# A minibinder at the surface of an archaeal redoxin

The target was a redoxin domain-containing protein from unclassified Methanomassiliicoccales, possibly a single domain of it.

Target sequence: MAEKVYGLNVGDKAPDFELPKEDNEPVRLSSFIGKRPVILAFYPSDFGMMCTVEIKGLKEYYPQLKDICTLLPISTNTTYSHGNWIIALDLPFSLLSDRDGKVSRMYDVMPDPNDIAYGYLEGGRSYRCVFILDLKGVIRYKWAPEDPSLEPDYDELVRVCTELMKER

Starting binder sequence: DEEEDQAEFLSDGFFSYQEFELFNPGKSPEDKAIVKAMKELAPEIKKAKKEGDYEKGVKLFRPYYQLLLELLR

This is the structural model for those sequences.
């Protein structure tokens, strides 16, 4: 059985995009390039069990991350859903809405409909995948689990962003 | 449009019982009671969504998610 390989790779130039955050204001990726490393954290859905675990982990680590990177979690939920989730969890960061899945497809993180590990997801939800972009917008870190119950290594996210910040 | 927003809010896959079976998060007697309450609410939320009663679905979802947060403490 061939393992599923998804997501852009380390060394790829991150495609630019513009997505609304929870208050419908646009956020453009390229406006952060050259300033700090960027974490793009694609996740399947607001309010999901493992998504809640992951986003709370990001919240816990945010005091360490906020001064060394730009954190951009992305899902295909509406900005309305994102606003409600931010309030429910008291999140200290914004969430980006890729409602039509276009950005998720550009980053190659949309599931094959027959992916058994993610088969319980309704159509139009992305894989769980974390990219970290350097100051030139190049992917330098990728976490793309085969097991949907896994969390990223948050200490490693801090370490990678810390090292990339030194490349200023 | 609040009704459209509520309908989209309820479209998430987080109501799937498959998620509980895949991850099986509750093992203590207290956790089992939380899981039981969530399993009782989920069909009512799905029914409200199917019937287009989105206000009811959202109202039922809020305690459902609070139970999930307690389970994940």
């Amino acid at each position: 059985m061939a393992e599923k390989v998804y997501g852009l790779n380390v060394g790829d130039k991150a495609p630019d995009f513009e997505l609304p955050k929870e208050d419908n204001e646009p956020v453009r990726l390229s406006s952060f390039i050259g300033k700090r490393p960027v974490i793009l954290a694609f996740y399947p859905s607001d309010f999901g069990m493992m998504c809640t675990v992951e986003i709370k982990g990001l919240k816990e680590y945010y005091p360490q991350l906020k001064d060394i990177c730009t954190l951009l979690p992305i899902s295909t939920n509406t900005t309305y859903s994102h606003g409600n989730w931010i309030i429910a969890l008291d999140l200290p960061f914004s969430l980006l809405s890729d409602r039509d899945g276009k950005v998720s497809r550009m980053y190659d993180v949309m599931p094959d409909p027959n992916d058994i590990a993610y088969g319980y997801l309704e159509g139009g939800r992305s894989y769980r995948c974390v990219f970290i972009l350097d100051l030139k917008g190049v992917i330098r870190y990728k976490w793309a689990p085969e097991d949907p119950s896994l969390e990223p290594d948050y200490d490693e996210l801090v370490r990678v962003c810390t090292e990339l910040m030194k490349e200023r | 449009d609040e009704e459209e927003d509520q309908a989209e809010f309820l479209s998430d896959g987080f109501f799937s019982y498959q998620e509980f079976e895949l991850f099986n998060p509750g093992k203590s007697p207290e956790d089992k009671a939380i899981v039981k309450a969530m399993k009782e609410l989920a069909p009512e939320i799905k029914k409200a969504k199917k019937e287009g009663d989105y206000e009811k679905g959202v109202k039922l979802f809020r305690p459902y998610y609070q139970l999930l947060l307690e389970l994940l403490r």

All structures and binding effects described here, however plausible, were computed rather than measured.

## The edges of the interface

The first candidate carried Q18N/L69I, where the binder's Gln18 had rested on target Tyr120 and its Leu69 on target Leu89. Predicted binding was stronger, and this became the reference, the design on which later candidates were built. Asn18 hydrogen-bonded to the backbone of target Met49, while Ile69 kept the Leu89 contact. The shorter amide may have suited that backbone, though neither replacement was tested alone.

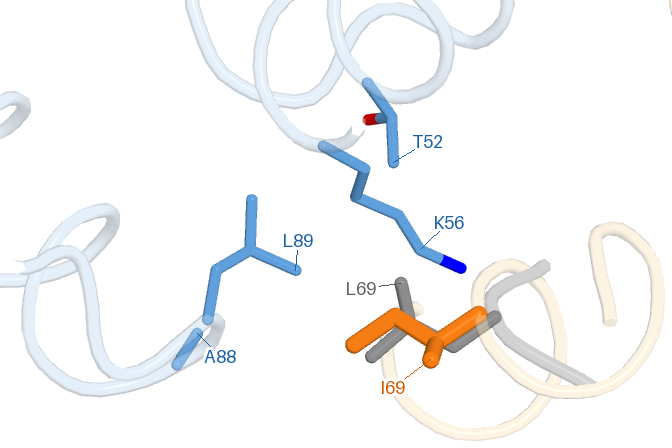
L69I beside target Thr52, Lys56, Ala88 and Leu89, with the old side chain gray, the new one orange and target residues blue. Here and below, any dashes link polar atoms that lie close in one sampled model; some don't hold up in repeat predictions, and the text doesn't count them.

E2L/S11D/F23Y/R62F changed binder residues that had no steady hold on the target. The calculation favored it, and it became the reference. Phe62 lay against target Asn84, and Leu2 grazed target Tyr80, which the binder's Gln6 also reached. Asp11 and Tyr23 stayed clear. Added nonpolar coverage plausibly helped.

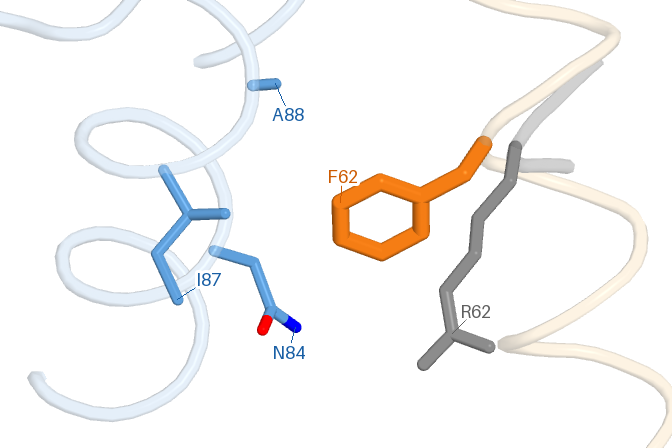
R62F with target Asn84, Ile87 and Ala88.

In D5Y/E19L/Y23F/L72P, the binder's Asp5 had touched target Tyr80 and its Leu72 target Met49, Thr52 and Val53, while positions 19 and 23 had no steady partners. The candidate came out far behind in the prediction. Tyr5 still met Tyr80, but Pro72 lost the leucine's contacts. Proline, which lacks a backbone NH, may also have disturbed the end of the third helix.

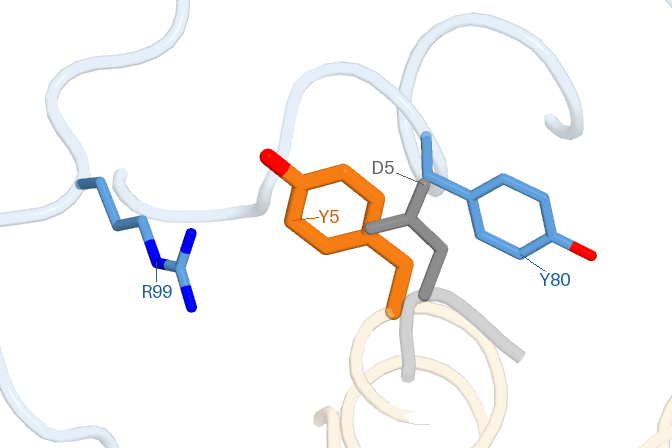
D5Y with target Tyr80 and Arg99.

D5A/D12N removed two binder carboxylates: Asp5, against target Tyr80, and Asp12, lightly touching target Asn77 and Arg125. Predicted binding was weaker. Ala5 kept its contact, and Asn12 brushed target Asn77 and Leu121. Losing negative charge near the arginine was a possible cause.

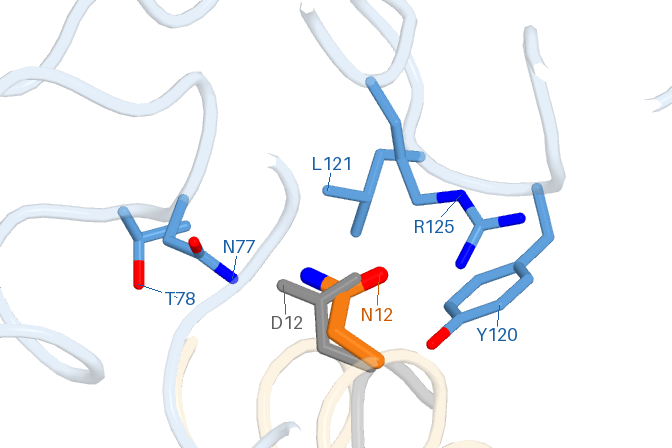
D12N with target Asn77, Leu121 and Arg125.

## The surface around target Phe47

Of the binder residues replaced in F20V/E51N/F61L, only Phe61 had a steady partner, target Phe47. The predicted effect was positive, and these replacements were carried forward. Leu61 no longer reached the target, and Val20 just grazed target Met49, but the binder shifted. Its Phe15 settled onto target Pro44, Ser45 and Gly48, while its Tyr65 lost hydrogen bonds to target Thr52 and Trp85. The gain probably came from this new seating.

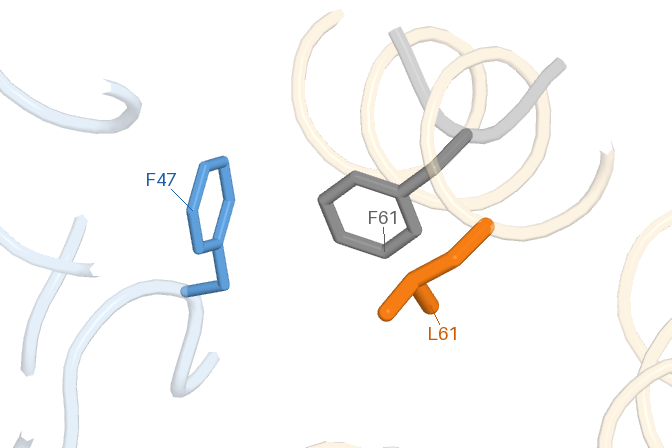
F61L with target Phe47.

E8S/D12N/Y65A/Q66K altered both contacting helices. The binder's Glu8 had lain on target Thr78, and its Asp12 now held target Asn77 by a hydrogen bond and Arg125 by a salt bridge. Its Tyr65 had met target Phe47, and its Gln66 had grazed target Ala88. The calculation strongly disfavored the candidate. Asn12 bonded to Asn77 and target Ser81 but had no salt bridge, Ser8 hardly reached Thr78, and Lys66 lost contact. Ala65 still touched Phe47. Lost charge and smaller side chains could both have contributed.

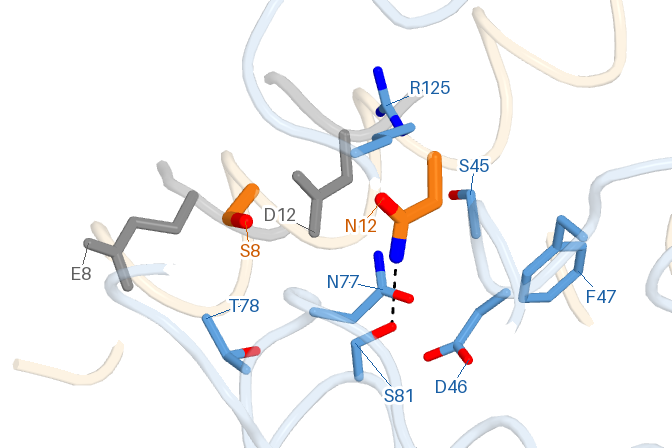
D12N and E8S with target Phe47, Asn77, Thr78, Ser81 and Arg125.

F15Y/Y65F/Q66K revisited the binder's Tyr65 and Gln66, by target Phe47 and Ala88, and changed its Phe15, nestled among target Pro44, Ser45, Gly48, Tyr120, Leu121 and Arg125. Predicted binding was much weaker. Phe65 kept its partner and Lys66 had none, while Tyr15 lost Tyr120 and Leu121. The pocket may have fitted a plain phenyl ring too closely to accept a hydroxyl.

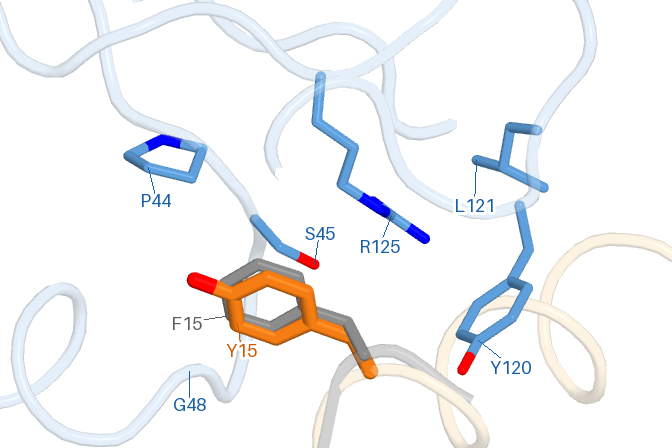
F15Y with target Pro44, Ser45, Gly48, Tyr120, Leu121 and Arg125.

## The polar patch and its neighbors

E8S/D12N changed only the binder acids facing target Thr78, Asn77 and Arg125. It was expected to reduce affinity sharply. Ser8 made only glancing contacts, and Asn12 again bonded to target Asn77 and Ser81 without a salt bridge. The pair thus sufficed for a large predicted loss, suggesting that neutral hydrogen bonds were poor substitutes for the carboxylates.

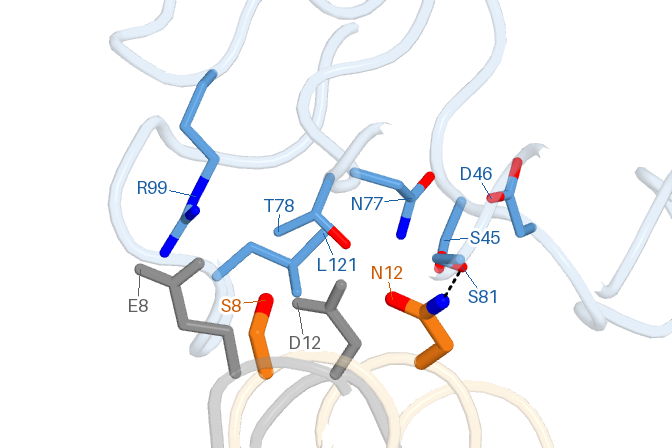
D12N and E8S with target Asn77, Thr78, Ser81 and Arg99.

In Q6K/I69L, the binder's Gln6 had skimmed target Tyr80, and its Ile69 had covered target Ala88 and Leu89. The predicted effect was strongly negative. Lys6 still skimmed Tyr80, but Leu69 touched only Leu89. The binder's Leu68 also left target Phe47, and its Leu72 lost a backbone hydrogen bond to target Lys56. Isoleucine's branching may have seated this helix better, although the added positive charge could also have mattered.

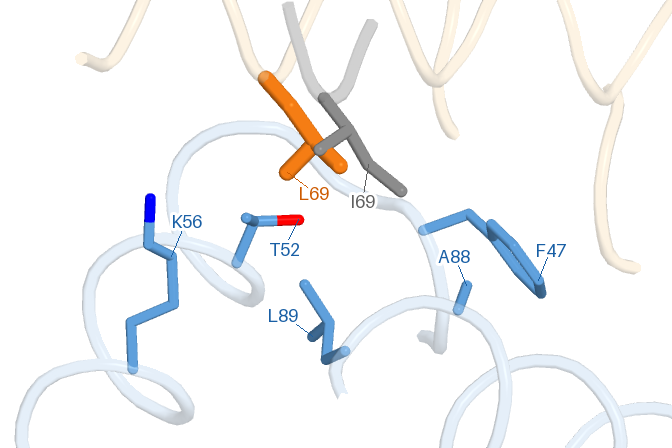
I69L with target Phe47, Lys56, Ala88 and Leu89.

D5A/D12N/V58I replaced the binder's Asp5 and Val58, respectively against and just beside target Tyr80, and its Asp12, paired with target Asn77 and Arg125. This candidate fell far behind in the prediction. Ala5 and Ile58 preserved the Tyr80 contacts, while Asn12 turned toward target Phe47 and Ser81. The missing salt bridge was again a likely cost.

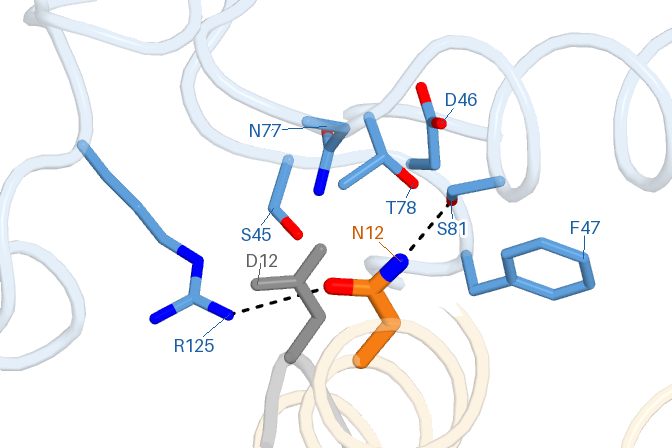
D12N with target Phe47, Asn77, Ser81 and Arg125.

E8Q/S16M/E19Y involved the binder's Glu8, on target Thr78, and Ser16, grazing target Phe47. Its Glu19 had lain over target Gly48 and Met49, hydrogen-bonding to the latter's backbone. The calculation disfavored the change. Gln8 kept its contact, Met16 made none, and Tyr19 touched Met49 without the bond. The salt bridge from binder Asp12 also vanished, so the loss may have reflected weaker polar anchoring at both sites.

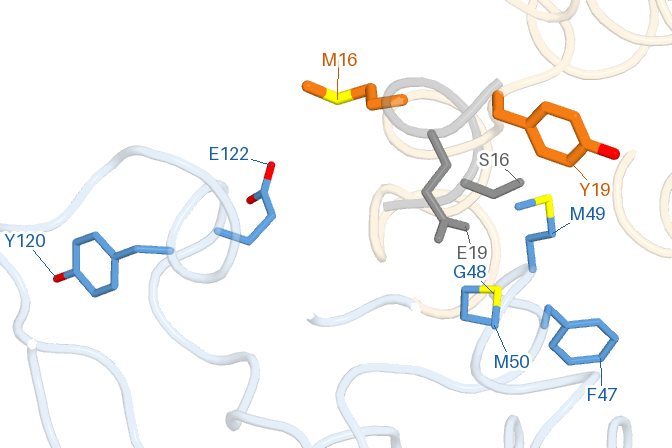
E19Y and S16M with target Phe47, Gly48 and Met49.

With E8S/Y65H, the binder residues lying on target Thr78 and Phe47 were exchanged. Predicted binding was far weaker. Ser8 hydrogen-bonded to target Arg99 instead, and His65 stayed on Phe47. The contacts did not clearly explain so large a drop, though lost charge and a smaller, more polar ring were possible causes.

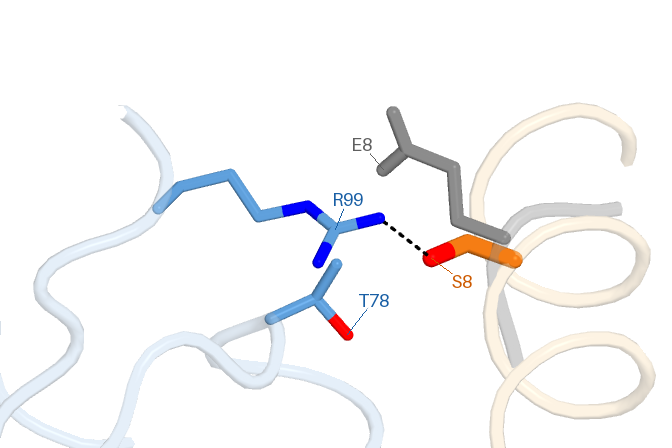
E8S with target Thr78 and Arg99.

## The pocket beside target Tyr120

D5E/E8K/F15I/N18M ran along the first helix, where the binder's Asp5 had met target Tyr80, its Glu8 target Thr78, and its Phe15 the pocket. Its Asn18 had hydrogen-bonded to target Glu122. The candidate was expected to reduce affinity greatly. Glu5 gained a hydrogen bond to Thr78, but Lys8 sat near the like charge of target Arg99, Ile15 scarcely touched the pocket, and Met18 had no partner. Repulsion and poor filling probably combined.

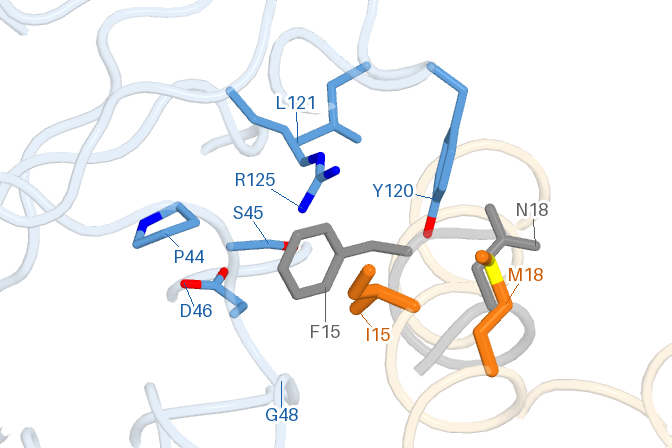
F15I and N18M with target Pro44, Ser45, Tyr120, Leu121 and Arg125.

L2Y/D5E/F15L/Y23F changed the binder's Leu2 and Asp5 by target Tyr80, its pocket-filling Phe15, and its Tyr23, now on target Met49. The calculation heavily disfavored it. Tyr2, Glu5 and Phe23 retained their partners, but Leu15 made no steady contact. Like isoleucine, leucine seemed unable to stand in for the flat ring.

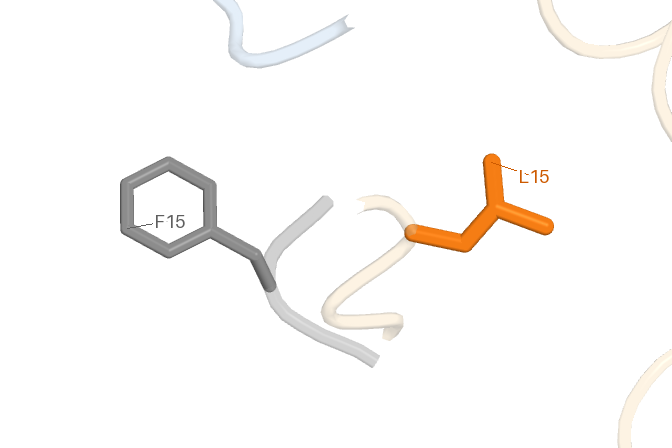
F15L, with the old binder laid onto the new pose and no target residue close enough to draw.

## Anchors along the first helix

E8S/K27L paired a change at the binder's Glu8, on target Thr78, with one at a loop lysine that had no steady contact. The predicted effect was large and negative. Ser8 bonded to target Arg99, and Leu27 stayed clear. The binder shifted, its Asp12 losing target Arg125 and its Phe15 losing target Pro44 and Ser45. Glu8 may have helped hold the helix in register, though a loop effect remained possible.

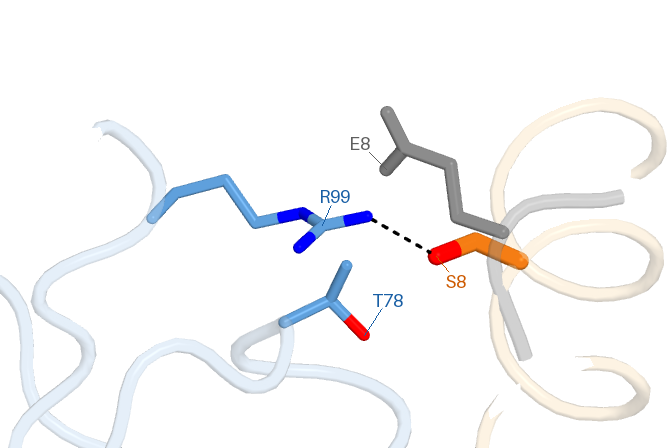
E8S with target Thr78 and Arg99.

E19H/F62H replaced the binder's Glu19, anchored at target Gly48 and Met49, and its Phe62, on target Asn84. Predicted binding was much weaker. His62 kept its contact and added a hydrogen bond, but His19 lost touch, and the binder moved, drawing its Phe15 off target Pro44 and Gly48. Histidine apparently could not reproduce the glutamate's hold on the backbone.

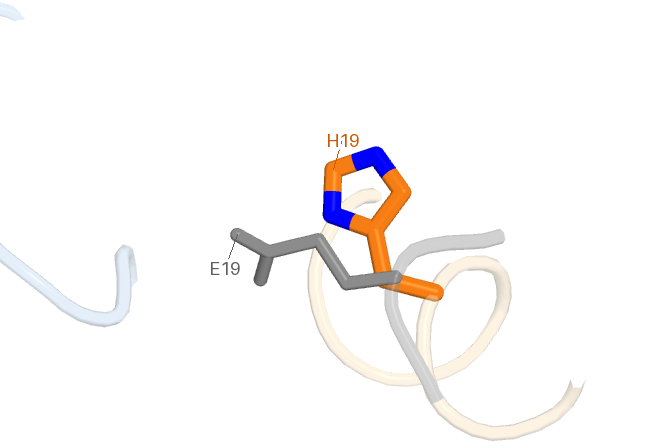
E19H, with the old binder laid onto the new pose and no target residue near enough to show.

In Q6H/F9V/D12A/F62E, the binder's Phe9 had spanned target Phe47, Tyr80, Ser81 and Asn84. Its Gln6 had grazed Tyr80, its Phe62 had met Asn84, and its Asp12 had held target Asn77 and Arg125. The candidate came out far behind in the prediction. His6 changed little, Val9 reached only Tyr80 and Ser81, Ala12 formed no polar bonds, and Glu62 lost contact. Reduced aromatic coverage and the lost salt bridge likely both counted.

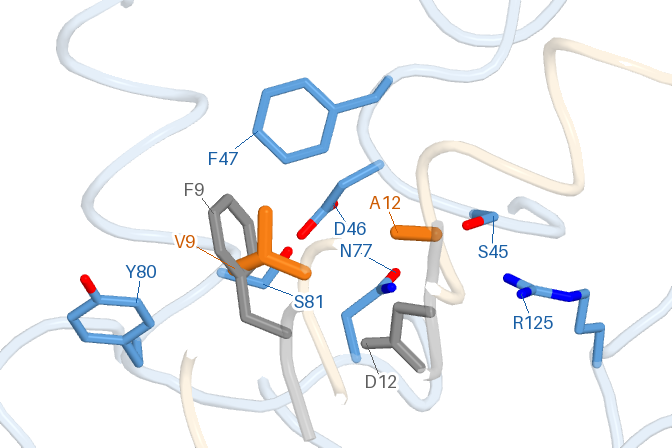
F9V and D12A with target Phe47, Asn77, Tyr80, Ser81 and Arg125.

E8S/F9T/D12N/N18R replaced the binder residues engaging, in turn, target Thr78, the Phe47–Tyr80 surface, Asn77 with Arg125, and Glu122. It was strongly disfavored by the calculation. Ser8 touched only lightly, Thr9 kept just Tyr80, Asn12 lacked the salt bridge, and Arg18 found no partner despite the nearby acid. Since E8S/D12N had already fared badly, the cost of the other replacements was uncertain.

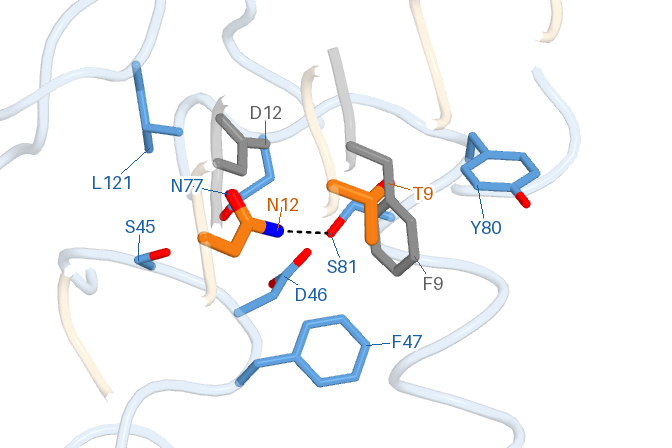
D12N and F9T with target Phe47, Asn77, Tyr80 and Ser81.

## What the target asked of a binder

The best design was the reference established by F20V/E51N/F61L, which also retained Q18N/L69I and E2L/S11D/F23Y/R62F. Its predicted binding was far stronger than the starting binder's, and its interface was modelled with confidence.

Final binder sequence: DLEEDQAEFLDDGFFSYNEVELYNPGKSPEDKAIVKAMKELAPEIKKAKKNGDYEKGVKLLFPYYQLLIELLR

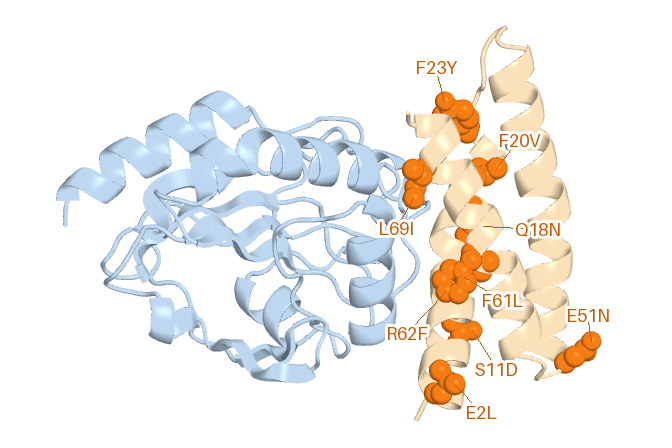
The final complex, with the target pale blue, the binder pale orange and side chains that differ from the start as orange spheres.

Replacements always came in groups, so preferences at individual positions were inferences. On the binder's first helix, the predictions favored phenylalanine at 9, spanning target Phe47 and Tyr80, and at 15, filling the pocket between target Pro44 and Leu121. They favored polar anchors around these rings: binder Glu8 on target Thr78 near Arg99, binder Asp12 at target Asn77 and Arg125, binder Asn18 at target Glu122, and binder Glu19 at the target Met49 backbone.

On the third helix, they favored aromatic Phe62 and Tyr65 against target Asn84 and Phe47. Aliphatic Leu68, Ile69 and Leu72 completed the binder's cover of target Met49, Thr52, Ala88 and Leu89.

The predictions disfavored candidates that removed the acids at binder positions 8, 12 or 19, shrank the ring at 9, altered the ring at 15, or put proline at 72. Extra hydrogen bonds, including those often regained by binder Tyr65, did not make up for such losses in the calculation.